Target: human C-X-C motif chemokine 13

Target sequence: VLEVYYTSLRCRCVQESSVFIPRRFIDRIQILPRGNGCPRKEIIVWKKNKSIVCVDPQAEWIQRMMEVLRKRSSSTLPVPVFKRKIP

Starting binder: QNPWVRRLRSLYRRMKRKGSKGTIFVEMRIGGISIEFRLPDPTESDVQEVVDFIRANPNAVKNIRAQQ

The predicted pose of the binder on its target:
């Protein structure tokens, strides 16, 4: 984890994790865009057991989860059957 | 138009016109998960990103408020 050592950066997260957290363990997600003294976006996950995890916003799993949550209706669509064609 | 989008933009415009510093909070609930956007001293781009999220989930917003 990078601690930016010189400026009085006002990031809430010191260390970020890319470790997958299953949706069923998640209670709350806070999203803070870059700004207000922090040069990077922060995603803070509150787990149901009350632990708090700073998630690397570039982690693939959180990007996919946020996309699913943003398109909530996709969870009710029939699962497409994909036949293997390429490659 | 979604009334929450109108509310968010109204808060943003008021903040910019007064020159006030502050934070806009947008709280949503989607699929059993609470999502909070915390927008300190937002830019128009920050607001638009949240607007797009609200438009994709029009009934998910629980609250939008500003705090100084």
């Amino acid at each position: 984890v990078l601690e930016v050592y010189y400026t009085s950066l006002r990031c809430r997260c010191v260390q970020e994790s890319s470790v997958f957290i299953p949706r069923r363990f998640i209670d709350r997600i806070q999203i803070l865009p870059r700004g207000n003294g922090c040069p990077r976006k922060e995603i803070i996950v509150w787990k149901k057991n009350k632990s708090i995890v700073c998630v690397d916003p570039q982690a693939e799993w959180i990007q996919r989860m946020m996309e699913v949550l943003r398109k909530r209706s996709s969870s009710t669509l029939p699962v497409p059957v994909f036949k293997r064609k390429i490659p | 138009q979604n009334p929450w989008v109108r509310r968010l933009r109204s808060l943003y415009r008021r903040m910019k016109r007064k020159g006030s510093k502050g934070t806009i909070f947008v709280e949503m609930r989607i699929g059993g998960i609470s999502i909070e956007f915390r927008l300190p001293d937002p830019t128009e781009s920050d607001v638009q990103e949240v607007v797009d999220f609200i438009r994709a989930n029009p009934n998910a917003v629980k609250n939008i408020r500003a705090q100084q």

All structures and effects on binding here are predictions from computer-modelled interfaces, not measurements.

## Round 1: I35L

What does I35L do in the binder's second strand?

Prediction: The design ranks about the same. Ile35 only grazes target Ile29, Ile31 and Leu69, while leucine rests against target Ile29, Met66 and Leu69. The closer hydrophobic contact brings no clear gain, so the starting binder remains the working design.

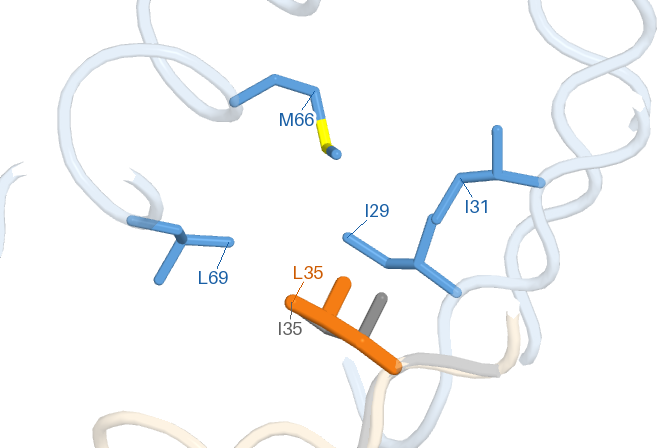
I35L, with the old side chain gray, the new one orange, and target Ile29, Ile31, Met66 and Leu69 blue. Dashes in these pictures mark polar contacts in a single prediction; only those that persist from model to model count as bonds in the text.

## Round 2: I33N and R38W

How do I33N and R38W fare together on that strand?

Prediction: The pair ranks lower and is dropped. Ile33 lies against target Arg23, Ile26, Ile29 and Leu69, and Arg38 against target Leu32. The edited binder cannot be placed reliably. Polar asparagine may suit the largely hydrophobic patch poorly, but tryptophan's bulk could also be responsible.

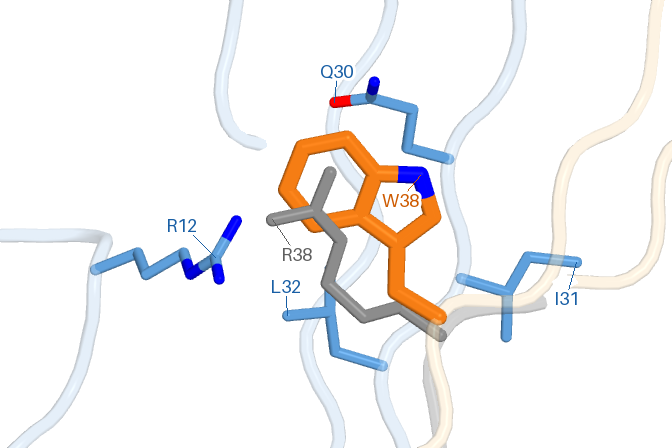
R38W with target Arg12, Gln30, Ile31 and Leu32.

## Round 3: A60E

What follows from A60E, which puts a negative charge in a binder loop?

Prediction: The ranking hardly moves. Ala60 has no lasting contact with the target, and glutamate merely brushes target Ser73, suggesting a peripheral position. The edit is not kept.

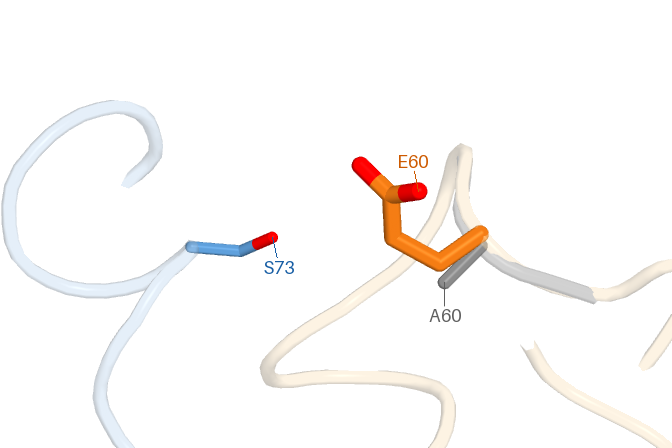
A60E near target Ser73, with the old binder overlaid on the new pose.

## Round 4: I33M and R38E

What happens when the second strand takes I33M and R38E?

Prediction: The pair is computed to be neutral and is set aside. Methionine keeps the target partners of Ile33. Arg38 sits near the like charges of target Arg12 and Arg28, whereas glutamate forms a salt bridge with that Arg12. The charges match better, but any benefit is either small or offset elsewhere.

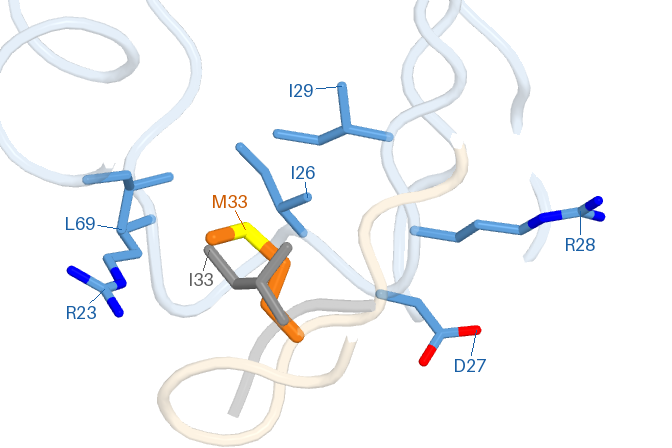
I33M among target Arg23, Ile26, Ile29 and Leu69.

## Round 5: S34W and L39I

Do S34W and L39I, also in the second strand, move the ranking?

Prediction: It stays roughly level, and neither edit is kept. Like serine, Trp34 makes backbone hydrogen bonds with target Asp27 and Ile29 and touches target Arg28. Ile39 preserves leucine's contact with target Pro33, so both positions keep their roles.

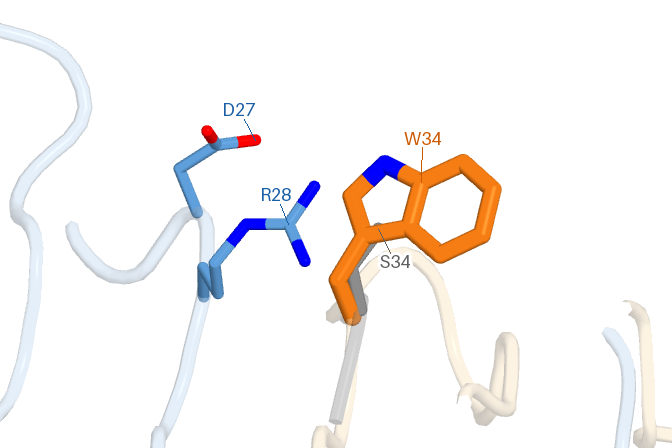
S34W beside target Asp27 and Arg28.

## Round 6: F37M

What comes of F37M, which trades a ring for a flexible chain in the second strand?

Prediction: The edit is computed to be strongly unfavorable. Phe37 presses against target Ile31, while the methionine variant yields no dependable model of the complex. The rigid ring may supply a hydrophobic surface or support the binder's fold. Phe37 stays.

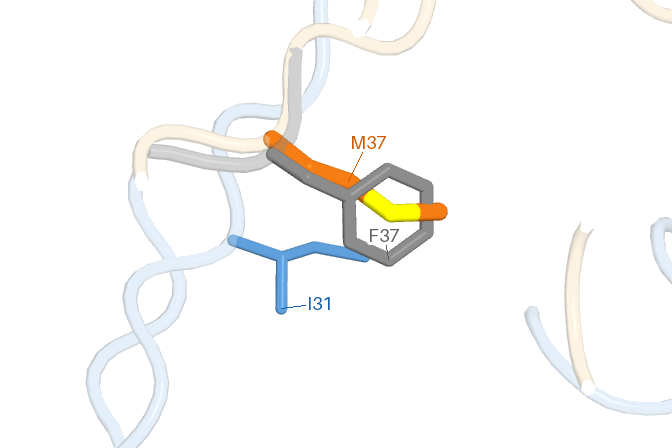
F37M next to target Ile31.

## Round 7: I33W and I35F

How does the second strand respond to the aromatic edits I33W and I35F?

Prediction: The design ranks far lower and is discarded. Both isoleucines face the region around target Ile29 and Leu69. Larger rings may overcrowd it, but the new binding arrangement is uncertain, and neither edit can be blamed alone.

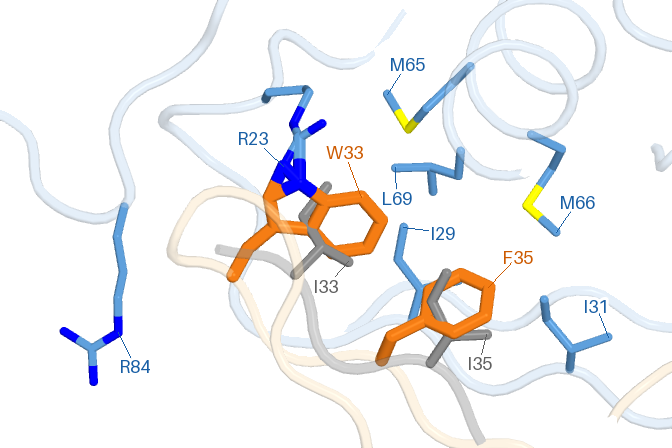
I33W and I35F with target residues including Ile29, Ile31, Met66 and Leu69.

## Round 8: I33V and I35V

What if I33V and I35V shrink the same side chains?

Prediction: This pair ranks lower, so the isoleucines remain. Valine keeps their branching but is a carbon smaller and may fall short of target Ile29 and Leu69. With no trustworthy placement of the binder, that explanation is tentative.

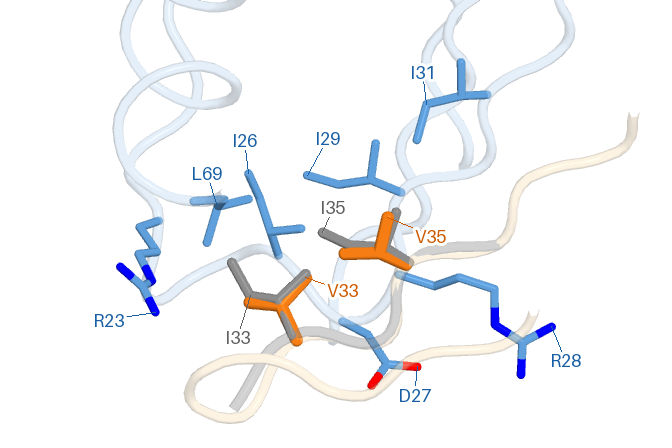
I33V and I35V with target residues including Ile26, Ile29, Ile31 and Leu69.

## Round 9: S34F and E36L

What do the hydrophobic edits S34F and E36L do in the second strand?

Prediction: Together they are computed to be unfavorable and are dropped. Phe34 retains serine's contacts. Leu36 keeps the backbone bonds to target Ile29 and Ile31 but loses glutamate's salt bridge to target Arg28 and hydrogen bond to target Gln30. This round cannot separate the two edits.

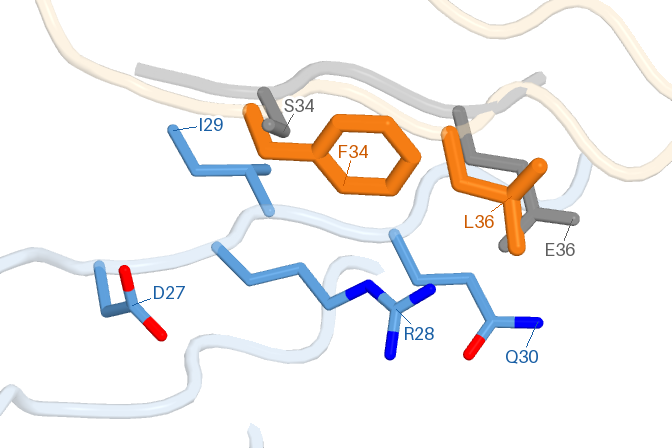
E36L and S34F along target Asp27, Arg28, Ile29 and Gln30.

## Round 10: S34T

How does S34T, which adds a methyl group in the second strand, compare?

Prediction: It ranks far higher and enters the working design. Thr34 keeps serine's backbone bonds to target Asp27 and Ile29 and its contact with target Arg28, while binder Ile35 settles against target Ile29. Such similar contacts hardly explain the size of the gain. Threonine's beta-branching may steady the strand in the shape needed to pair with the target's strand.

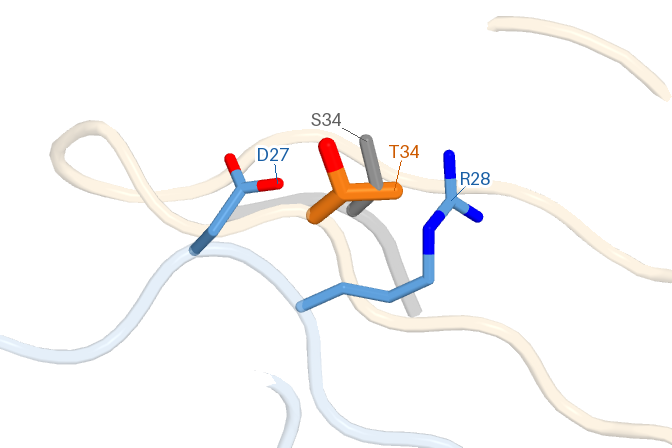
S34T beside target Asp27 and Arg28.

## Round 11: E36L

With Thr34 in place, what does E36L do alone?

Prediction: The ranking is essentially unchanged, and Glu36 stays. Leucine gives up the salt bridge to target Arg28 and the hydrogen bond to target Gln30, but still touches that glutamine and keeps the backbone pairing. Those polar side-chain bonds seem dispensable here.

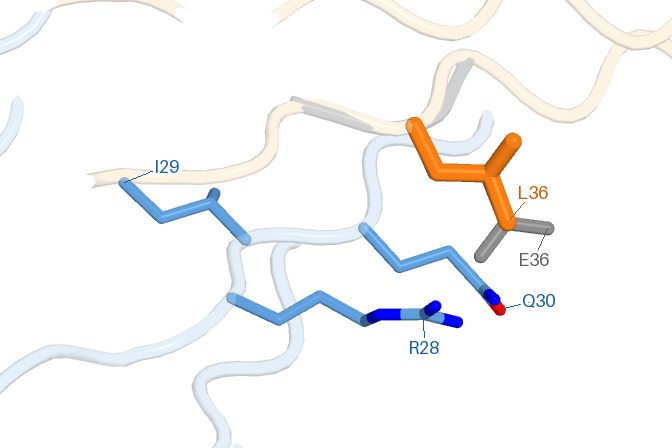
E36L with target Arg28, Ile29 and Gln30.

## Round 12: T34N and F53I

What results from T34N in the binder's second strand plus F53I in its second helix?

Prediction: The combination ranks far lower and is rejected. Asn34 keeps threonine's contacts but lacks its beta-branching. Phe53 reaches target Met66 and Arg70, whereas isoleucine reaches only the arginine. Either change could account for the drop.

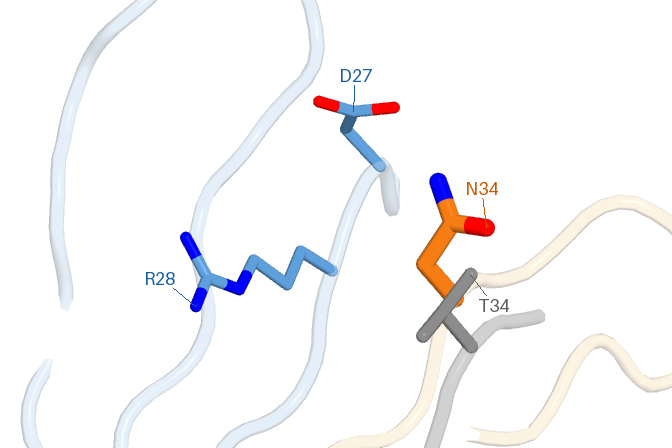
T34N near target Asp27 and Arg28.

## Round 13: T34S and R55E

How does T34S fare alongside R55E in the second helix?

Prediction: The pair is computed to be highly unfavorable and is not kept. Neither Arg55 nor Glu55 holds a steady target contact, and Ser34 has the same partners as threonine. Since T34S undoes round 10, it is the likelier cause.

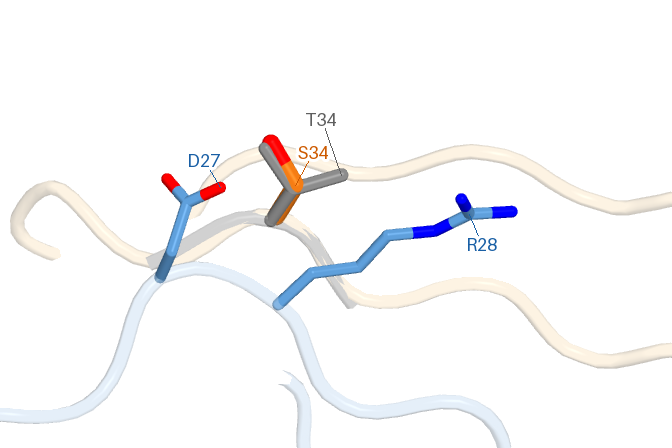
T34S beside target Asp27 and Arg28.

## Round 14: N63S

What is the effect of N63S in the binder's third strand?

Prediction: The edit is computed to be about neutral, probably because neither asparagine nor serine engages the target consistently. The working design is unchanged.

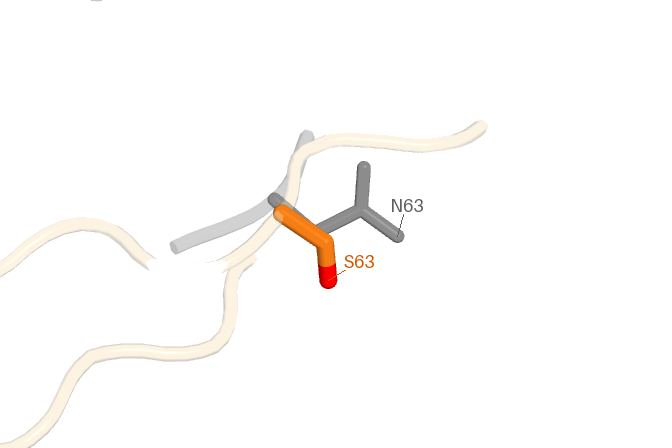
N63S, with no target residue near enough to draw.

## Round 15: T34N

What does T34N do by itself?

Prediction: The design ranks far lower, so this edit could suffice to explain round 12. The backbone bonds persist, but binder Ile35 loses its contact with target Ile29, and binder Glu36 its salt bridge to target Arg28. Round 11 tolerates both losses, which points instead to threonine's shape. Thr34 stays.

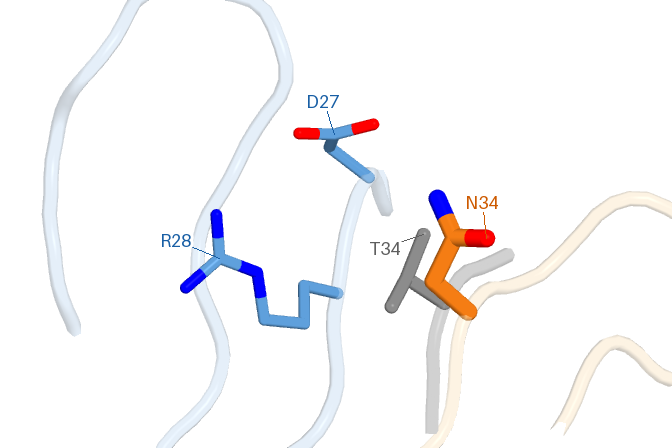
T34N with target Asp27 and Arg28.

## Round 16: E36W

Where does E36W, in the middle of the pairing strand, leave the design?

Prediction: It ranks far lower, and glutamate is retained. Tryptophan keeps the backbone pairing and touches target Gln30, while losing the polar bonds to target Arg28 and Gln30. Leucine does the same without penalty, so the ring's bulk is a more plausible cause than the missing charge.

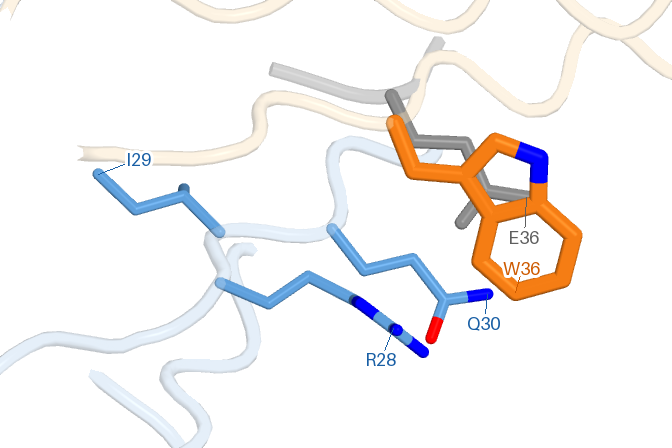
E36W against target Arg28, Ile29 and Gln30.

## Round 17: R38I and N57H

What happens with R38I in the second strand and N57H in a binder loop?

Prediction: The pair is computed to be favorable, and both edits join the working design. Ile38 removes a positive charge near target Arg12, keeps the backbone bond to target Ile31, and touches target Gln30 as well as Leu32. His57 hydrogen-bonds to the target backbone at Leu69 and Lys71, replacing asparagine's bonds to target Arg70 and Ser73. Less repulsion may help, though neither edit is tested alone.

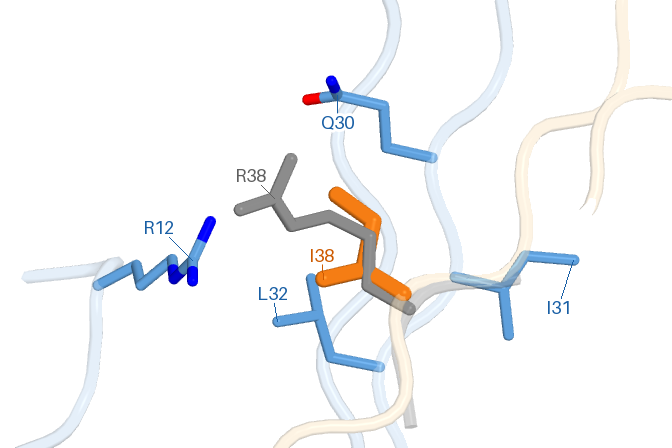
R38I among target Arg12, Gln30, Ile31 and Leu32.

## Round 18: L39I and F53V

How do L39I in the second strand and F53V in the second helix compare?

Prediction: They rank lower and are dropped. Ile39 only skims target Pro33, which leucine rests against. Val53 loses phenylalanine's contacts with target Met66, Leu69 and Arg70. Poorer packing at either site may contribute.

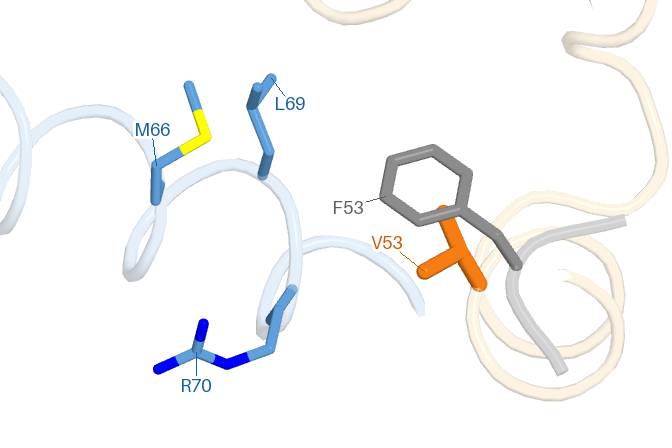
F53V facing target Met66, Leu69 and Arg70.

## Round 19: F53W and H57N

What does F53W do in that helix when H57N restores the loop's asparagine?

Prediction: The design ranks slightly higher, and both edits are kept. Trp53 covers target Met66, Leu69 and Arg70, as phenylalanine does. Asn57 trades histidine's hydrogen bonds for ones to target Arg70 and Ser73, and binder Asp52 gains a salt bridge to that arginine. The small gain cannot be assigned to either edit.

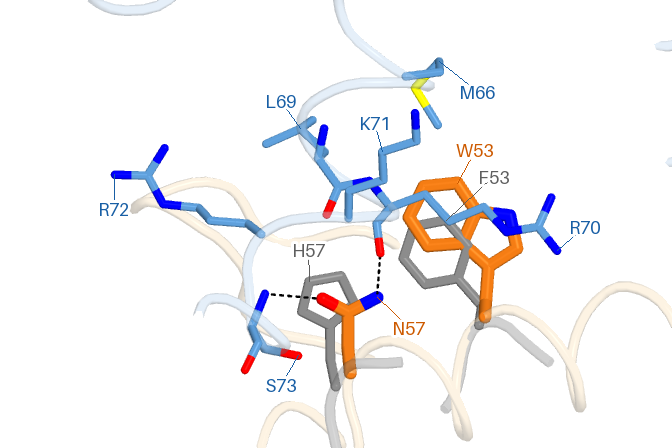
H57N and F53W with target Met66 and Leu69 through Ser73.

## The final design

The best design comes from round 19. It carries S34T, R38I and F53W and ranks far higher than the start, with a confidently predicted interface.

Final sequence: QNPWVRRLRSLYRRMKRKGSKGTIFVEMRIGGITIEFILPDPTESDVQEVVDWIRANPNAVKNIRAQQ

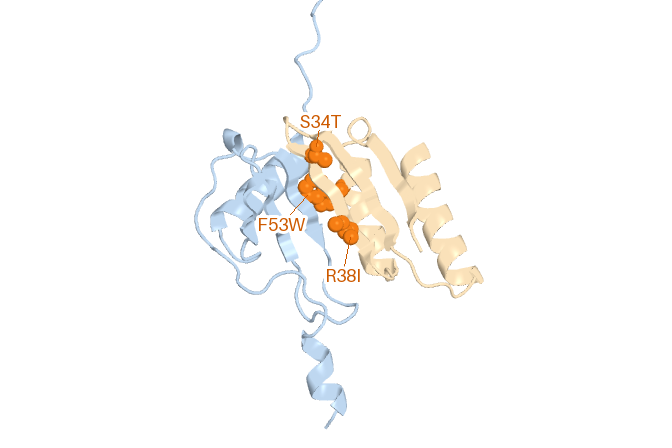
The whole complex, with the target pale blue, the binder pale orange, and side chains that differ from the start as orange spheres.

The predictions favor a binder strand whose backbone, at positions 34, 36 and 38, pairs with target Asp27, Ile29 and Ile31. Threonine at binder position 34 is the clearest preference, well ahead of serine or asparagine. Position 37 favors phenylalanine over methionine against target Ile31, and position 36 accepts glutamate or leucine but disfavors tryptophan.

Evidence drawn mostly from paired edits suggests medium-sized hydrophobic side chains at binder positions 33 and 35, uncharged isoleucine at 38 near target Arg12, and an aromatic ring at 53 against the target helix. With the same caution, the predictions argue against making position 33 polar, enlarging or shrinking 33 and 35 together, or putting a smaller aliphatic side chain at 53.